The target is Centromere protein X from Pezizales.

Target sequence: MADDDKPDEIPRQLLQRIIHEFRTDKKTRISEPALEALAEYIKIFIQEAVHRAAAEKKRELKGQNYGRLGSTFLEVEDLEKIAPQLLLDF

Starting minibinder sequence: HYRVIELMVEGIFEEFPKQRPLFAELQAAFQKILEKVLGIPADTPANRERLSRMALELSRVILVRLLEMFAPEAARRIRREAERRAAEEERRRN

Modelled complex:
Amino acid sequence: MADDDKPDEIPRQLLQRIIHEFRTDKKTRISEPALEALAEYIKIFIQEAVHRAAAEKKRELKGQNYGRLGSTFLEVEDLEKIAPQLLLDF
Amino acid sequence: HYRVIELMVEGIFEEFPKQRPLFAELQAAFQKILEKVLGIPADTPANRERLSRMALELSRVILVRLLEMFAPEAARRIRREAERRAAEEERRRN
């Protein structure tokens, strides 16, 4: 329970329950270190998604308005554009 | 592109219905993470709505990734069906 309260990570108990529902062998348990590694992997995944969406937005702005690198404002569409390739890469 | 991911999540909920309430929890967790990663405070209704929508999009992507990792045979079936339905929807718009 205390480890599930880390504010910038997915709660490990939630992750364990999601994985449990997907697995056909309901008796197999995921170790705590493996859950921790997977939670860290997901955090990195989100950071990469944000970075790729920001890079895509900056390319679009090159042809219009310029010079707002520090104030790039991401929209949902920016994430949607890079999400399929992100799934292939990770 | 992303429509396939949306349809895959619908397929997940059809085959694994207990994922629906867990997905709601996942989205809430991602919203908190995005507040920190993006540095966008949840101080206005517009910011909260934008963060909520981004969290939803990323939660779908992650759920699909977890499906692929932990139920790869189901993932292949669900993706194939999602791709077929997405192509069908594209034809109907024309």

All structures and all rises or falls in binding described here are computed predictions, and none has been checked by experiment.

## Candidate 1

Problem: The binder's Ile33 lies against target Asp8, Glu9, Ile10 and Ile46, while its Arg50 touches target Phe73 and forms a salt bridge with Glu75. What follows from changing Ile33 to Gln and Arg50 to Met?

Solution: Computed binding goes up from the start, and both edits are carried forward. Gln33 keeps target Ile46 and hydrogen-bonds to the Asp8 backbone, while Met50 only grazes target Leu74 and Val76. Binder Phe30 and Leu34 gain contacts with target Phe45 and Ile46 respectively, and binder Arg53 pairs with target Glu77. The second helix may sit more snugly, though neither edit can be credited alone.

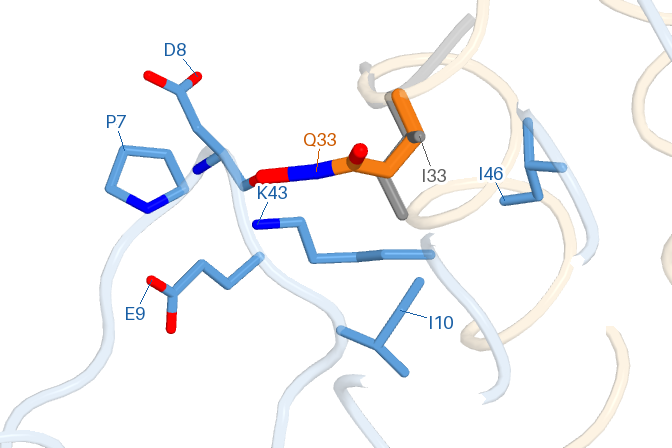
Ile33 to Gln, with the old side chain in gray, the new one in orange, and target residues including Asp8, Ile10 and Ile46 in blue. The close-ups each come from a single predicted structure, whose polar contacts are dashed; the text counts only contacts that most of the models share.

## Candidate 2

Problem: Arg53, in the binder's third helix, touches target Val76 and forms a salt bridge with Glu77. Does Arg53 to Lys matter?

Solution: Computed binding stays about level with the best design so far, and the edit is not kept. Lysine retains the Val76 contact without the salt bridge, suggesting that this charge pair contributes little.

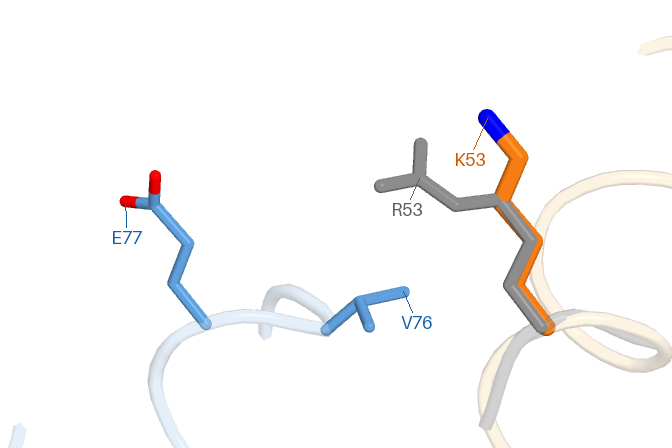
Arg53 to Lys beside target Val76 and Glu77.

## Candidate 3

Problem: The binder's terminal His1 brushes target Pro84, and Lys18 in its second helix rests on target Glu21. What do His1 to Tyr and Lys18 to Asn do together?

Solution: They are predicted to weaken binding greatly and are dropped. Tyr1 meets Pro84 and Asn18 hydrogen-bonds to Glu21, but binder Tyr2, Phe30 and Leu34 lose target Ala83, Phe45 and Ile46 respectively. Removing a positive charge near Glu21 may also hurt, although the contacts do not explain so large a fall.

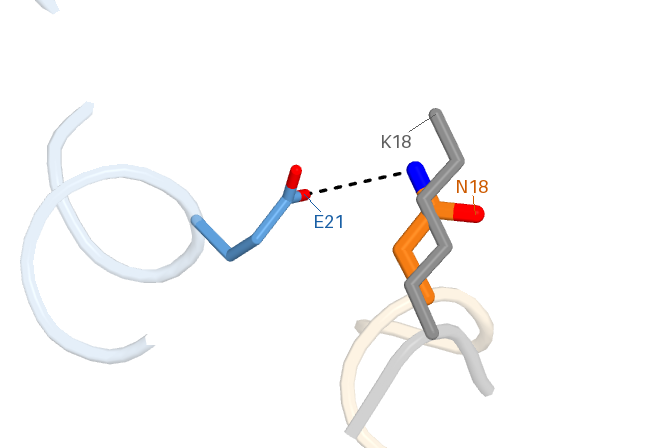
Lys18 to Asn beside target Glu21.

## Candidate 4

Problem: Binder Met50 skims target Leu74 and Val76, and binder Arg53 contacts target Val76 and Glu77. How does the design fare with Met50 to Gln and Arg53 to Phe?

Solution: Computed binding goes down, so neither is kept. Gln50 hydrogen-bonds to the Leu74 backbone, and Phe53 stays on Val76 but cannot form the salt bridge. Lysine lost that bridge harmlessly, so a likelier cost is an aromatic ring beside an acidic patch, or stripping water from glutamine.

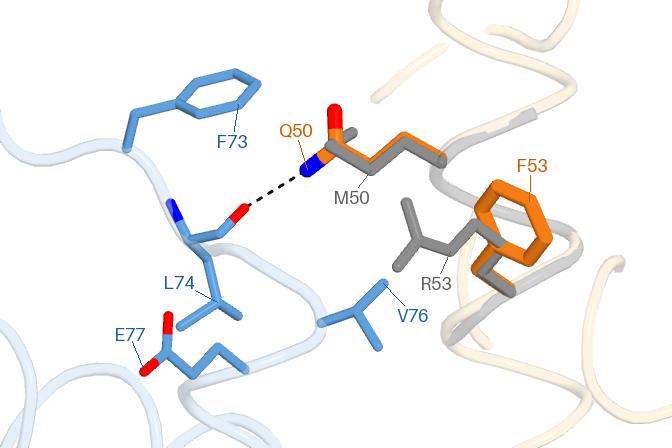
Met50 to Gln and Arg53 to Phe near target Phe73, Leu74, Val76 and Glu77.

## Candidate 5

Problem: Leu58, in the binder's third helix, nestles among target Phe45, Ala49 and Leu79. What is the effect of Leu58 to Phe?

Solution: The edit is predicted to weaken binding, and leucine stays. The ring trades target Phe45 for Ile46, while binder Phe30, Gln33 and Leu34 lose the contacts gained in candidate 1. Its bulk probably crowds the neighbouring helix.

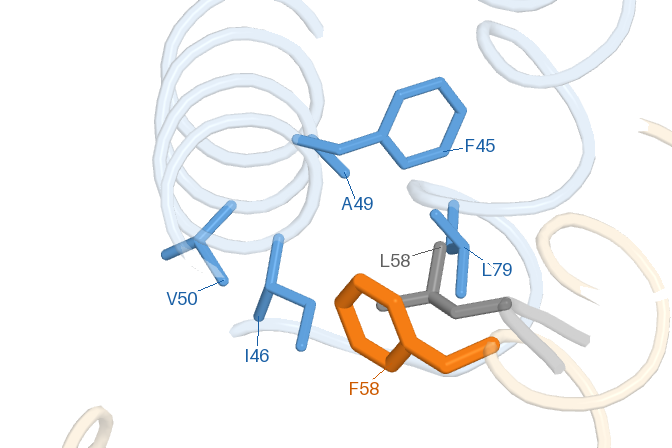
Leu58 to Phe among target Phe45, Ile46, Ala49 and Leu79.

## Candidate 6

Problem: One turn earlier, binder Met54 lies across target Leu74, Glu75, Val76 and Leu79. How does Met54 to Tyr compare?

Solution: Computed binding goes down, and methionine is retained. Tyrosine touches the same residues, but binder Phe30 and Leu34 part from target Phe45 and Ile46, and binder Arg53 loses its salt bridge. A rigid ring may follow this surface less well than a flexible chain.

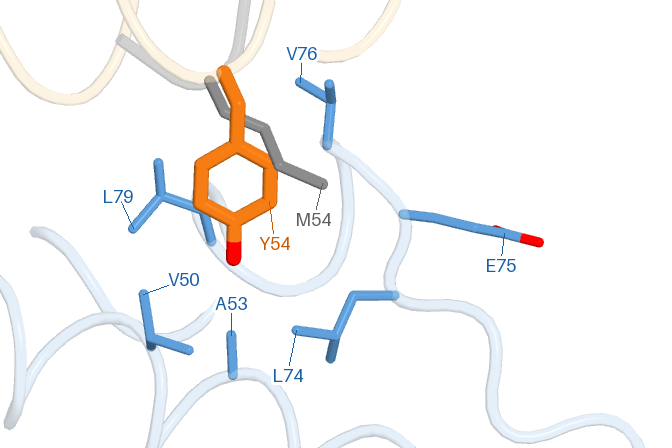
Met54 to Tyr against target Leu74, Glu75, Val76 and Leu79.

## Candidate 7

Problem: Leu67, late in the binder's third helix, touches target Phe22. What happens with Leu67 to Ala?

Solution: Predicted binding is essentially unchanged, and the best design so far stands. Alanine still reaches Phe22, which other binder residues also cover, so the longer side chain appears dispensable.

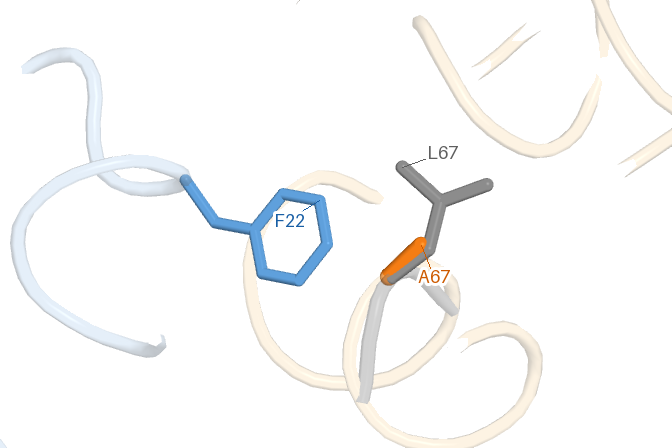
Leu67 to Ala beside target Phe22.

## Candidate 8

Problem: Binder Gln33 contacts target Ile46 and the Asp8 backbone, and binder Met54 spans target Leu74, Glu75, Val76 and Leu79. What comes of pairing Gln33 to Tyr with Met54 to Tyr?

Solution: Computed binding holds about steady, and the pair is not adopted. Tyr33 gives up the hydrogen bond but spreads over target Asp8, Ile10, Lys43 and Ile46, while Tyr54 misses Val76. Since Tyr54 alone is unfavorable, the broader packing of Tyr33 plausibly offsets it.

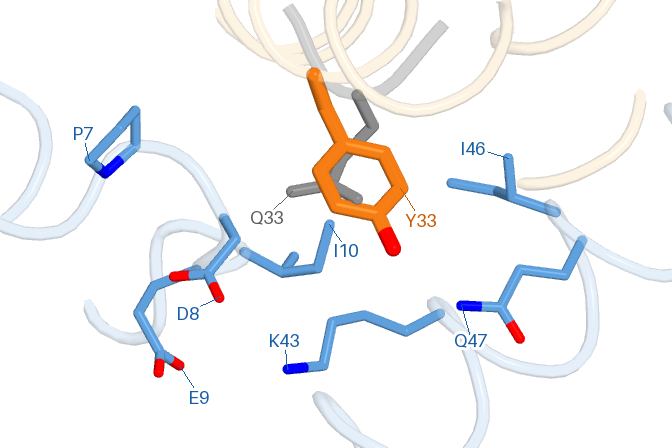
Gln33 to Tyr near target Asp8, Ile10, Lys43 and Ile46.

## Candidate 9

Problem: Binder Met54 covers the patch around target Leu74 and Val76, and binder Leu66 touches target Phe22 and Leu38. What if Met54 to Tyr comes with Leu66 to Met?

Solution: This combination is predicted to weaken binding and is set aside. Met66 shifts to target Leu15, Ile18 and Ile19, Tyr54 loses Val76, and the second helix sheds the contacts gained in candidate 1. Tyrosine, already costly alone, could account for the decline.

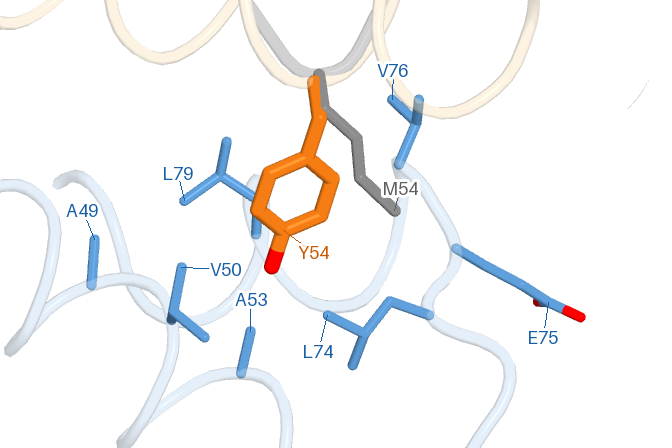
Met54 to Tyr with target Leu74, Glu75, Val76 and Leu79.

## Candidate 10

Problem: Ala29 in the binder's second helix just reaches target Ile10 and Pro11, while binder Leu58 meets target Phe45, Ala49 and Leu79. Where do Ala29 to Met and Leu58 to Val lead?

Solution: Computed binding goes down, and both are discarded. Met29 settles on Pro11, but Val58 exchanges all of leucine's partners for target Ile46. Valine probably underfills the site, though its effect is not isolated.

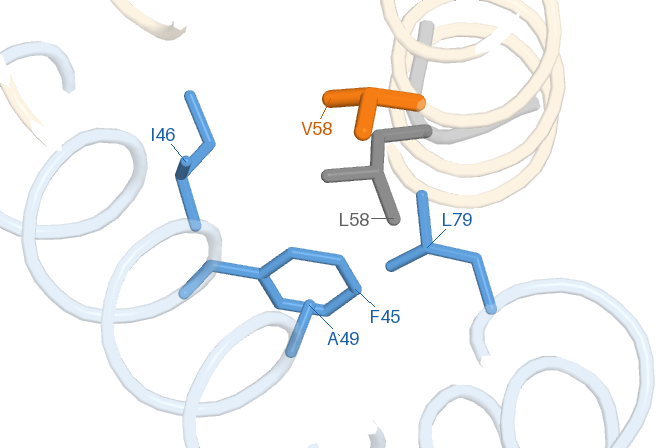
Leu58 to Val among target Phe45, Ile46, Ala49 and Leu79.

## Candidate 11

Problem: Leu26, in the binder's second helix, leans on target Leu14 and Ile18. What does Leu26 to Phe do?

Solution: It is predicted to weaken binding, so leucine remains. The ring adds target Ile10 and Ile42, yet binder Leu22 loses target Leu14 and binder Leu34 loses target Ile46. The larger residue seems to gain its contacts at its neighbours' expense.

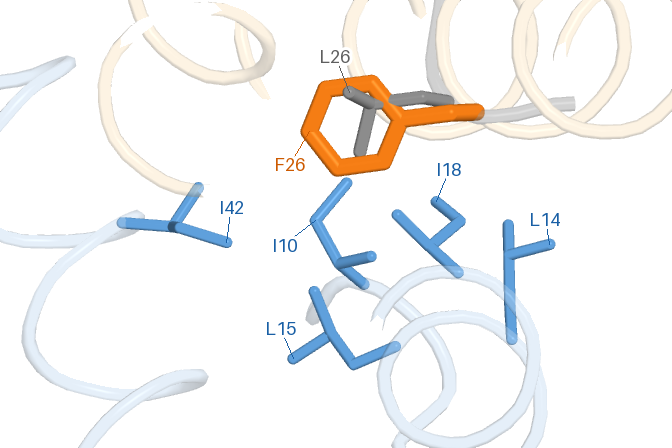
Leu26 to Phe among target Ile10, Leu14, Ile18 and Ile42.

## Candidate 12

Problem: Ile12 in the binder's first helix touches target Phe22, and Ile62 in its third touches target Ile42 and Phe45. What results from Ile12 to Phe and Ile62 to Val?

Solution: Against the best design so far, computed binding goes down, and neither edit is kept. Both positions hold their partners, but binder Phe30 and Leu34 slip off target Phe45 and Ile46. Either extra bulk at position 12 or reduced filling at 62 could be responsible.

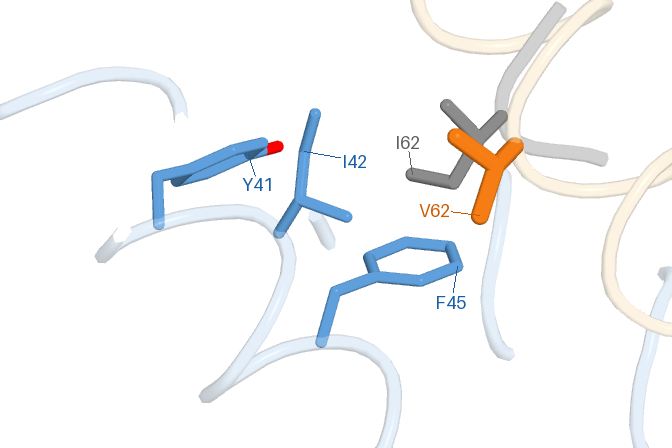
Ile62 to Val beside target Tyr41, Ile42 and Phe45.

## Candidate 13

Problem: Binder Tyr2, in the first helix, lies on target Glu80 and Ala83, and binder Lys32, in the second, grazes target Pro7. How do Tyr2 to Met and Lys32 to Tyr fare?

Solution: Binding is predicted to weaken, and the edits are dropped. Tyr32 meets target Lys6 and Pro7, but Met2 keeps only Ala83, and binder Val64 and Arg65 lose target Leu87. The ring at position 2 may help seat this edge of the interface, though the paired edits leave that uncertain.

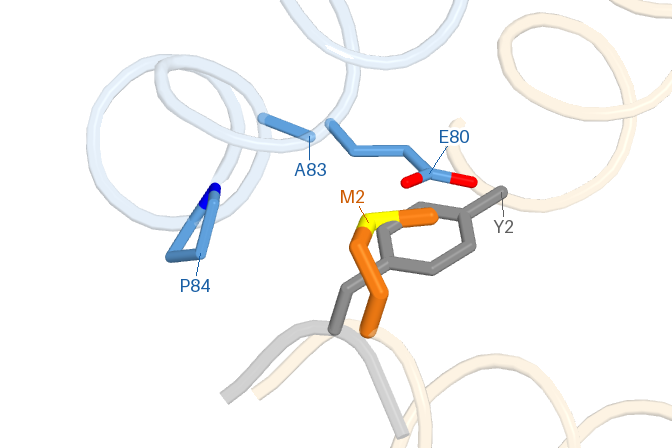
Tyr2 to Met near target Glu80, Ala83 and Pro84.

## Candidate 14

Problem: Binder Glu25, in the second helix, touches target Leu14 and forms a salt bridge with Arg17, while binder Ile62 rests on target Ile42 and Phe45. What about Glu25 to Gln with Ile62 to Tyr?

Solution: Computed binding goes down, so the pair is left behind. Neutral Gln25 keeps Leu14 but loses the bridge. Tyr62 swaps Phe45 for target Tyr41 and hydrogen-bonds to the target's Leu38 backbone. The missing charge pair, an ill-fitting ring or both may be at fault.

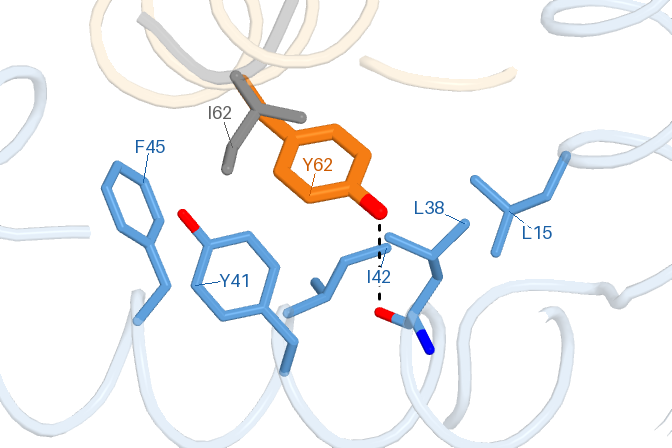
Ile62 to Tyr among target Leu38, Tyr41, Ile42 and Phe45.

## Candidate 15

Problem: In the binder's third helix, Arg65 contacts target Leu87 and Phe90, hydrogen-bonding to the latter's backbone, and binder Phe70 touches target Ile19. What do Arg65 to Trp and Phe70 to Trp bring?

Solution: They are predicted to weaken binding and are not retained. Trp65 keeps the hydrogen bond and reaches target Leu38 and Tyr41, and Trp70 adds target Arg23 and Ile30. These contacts do not explain the decline. Perhaps arginine better suits the carboxylate on Phe90, the target chain's last residue.

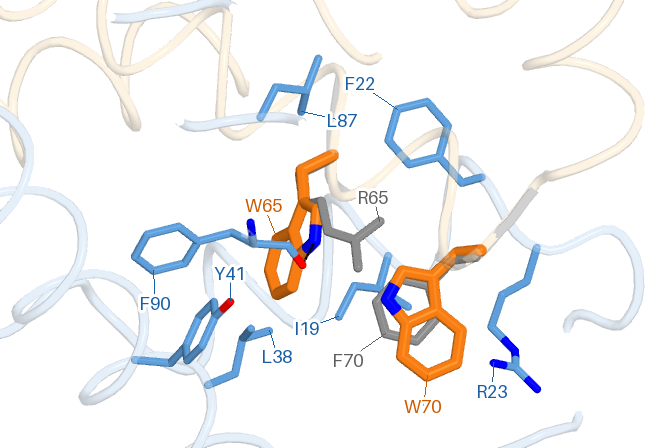
Arg65 to Trp and Phe70 to Trp near target Ile19, Arg23, Leu38, Tyr41, Leu87 and Phe90.

## Candidate 16

Problem: Binder Met54 reaches target Leu74, Glu75, Val76 and Leu79. What is the outcome of Met54 to Val?

Solution: With valine, computed binding goes down, and methionine stays. Only Leu74 remains in contact, and binder Phe30, Gln33 and Leu34 lose packing against target Phe45 and Ile46. Taken with tyrosine, this suggests that the site needs both reach and flexibility.

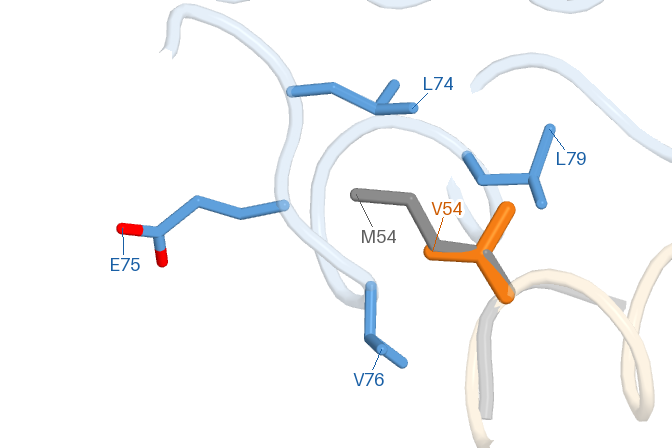
Met54 to Val beside target Leu74, Glu75, Val76 and Leu79.

## Candidate 17

Problem: Binder Ile62 sits on target Ile42 and Phe45, and Glu68 on the same binder helix brushes target Leu87. What follows from Ile62 to Val and Glu68 to Val?

Solution: The pair is predicted to weaken binding and is discarded. Val62 keeps its partners and Val68 makes no lasting contact, while binder Phe30 and Leu58 lose target Phe45. A second decline involving Val62 hints that shortening this side chain is costly, although neither candidate tests it alone.

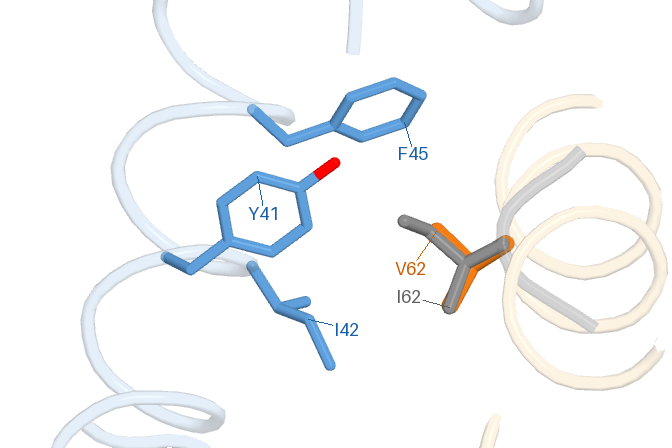
Ile62 to Val facing target Tyr41, Ile42 and Phe45.

## Candidate 18

Problem: Binder Leu66 touches target Phe22 and Leu38. What does Leu66 to Met do by itself?

Solution: Computed binding hardly moves, and leucine is kept. Methionine holds Phe22 and exchanges Leu38 for target Leu15, Ile18 and Ile19, apparently an even hydrophobic trade. This supports Tyr54 as the liability in candidate 9.

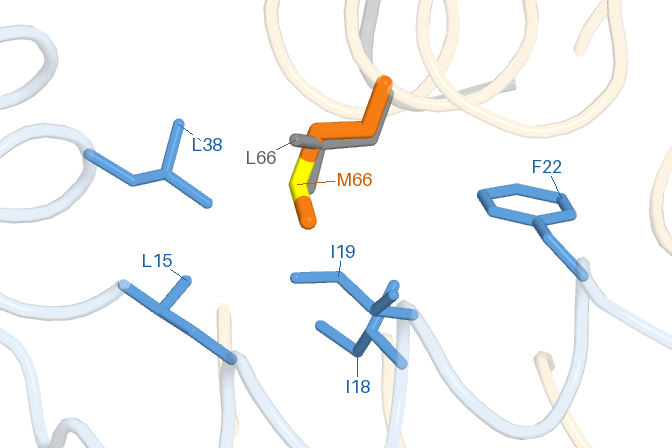
Leu66 to Met among target Leu15, Ile18, Ile19, Phe22 and Leu38.

## Candidate 19

Problem: Binder Ile62 lies against target Ile42 and Phe45. How does Ile62 to Met compare?

Solution: The edit is predicted to strengthen binding and is carried forward. Met62 keeps both partners and adds target Tyr41, although binder Arg53 loses its salt bridge. A longer, unbranched chain probably fills this site better, reaching Tyr41 without surrendering Phe45 as tyrosine does.

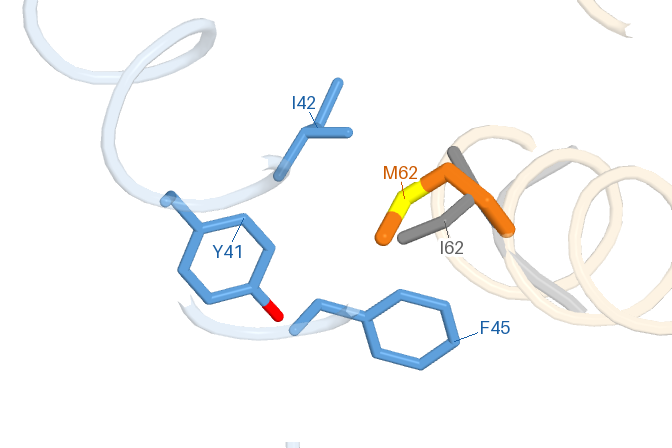
Ile62 to Met against target Tyr41, Ile42 and Phe45.

## What this target wants

Candidate 19 is the best design overall. It carries Ile33 to Gln, Arg50 to Met and Ile62 to Met, and its computed binding is far stronger than that of the start, with a confidently predicted interface.

Final sequence: HYRVIELMVEGIFEEFPKQRPLFAELQAAFQKQLEKVLGIPADTPANREMLSRMALELSRVMLVRLLEMFAPEAARRIRREAERRAAEEERRRN

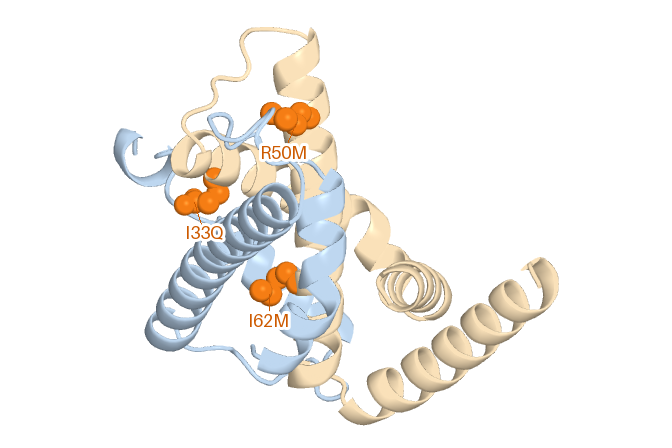
The whole final complex, with the target pale blue, the binder pale orange and the side chains that differ from the start as orange spheres.

The predictions favor a closely fitted hydrophobic face on the binder's second and third helices. Single edits support Met62 against target Tyr41, Ile42 and Phe45, Met54 across target Leu74, Val76 and Leu79, Leu58 against target Ala49 and Leu79, and Leu26 on target Leu14 and Ile18. These sites seem to want leucine or methionine of matching reach. Binder Phe30 and Leu34 complete the core on target Phe45 and Ile46, contacts that many of the less favored candidates lose.

At the rim, where the evidence comes from paired edits, the predictions favor Gln33 with Met50, although the Gln33 hydrogen bond is absent from the final model. They also lean toward keeping binder Tyr2 and the charged Lys18, Glu25 and Arg65, which face target Glu21, Arg17 and Phe90 respectively. The binder tolerates lysine at 53, methionine at 66 and alanine at 67.

The predictions discourage aromatic rings at binder positions 26, 54 and 58 and valine at 54. Less certainly, they discourage valine at 58 or 62 and tyrosine at 62. A bulkier side chain is best judged by what its neighbours lose as well as by what it newly touches.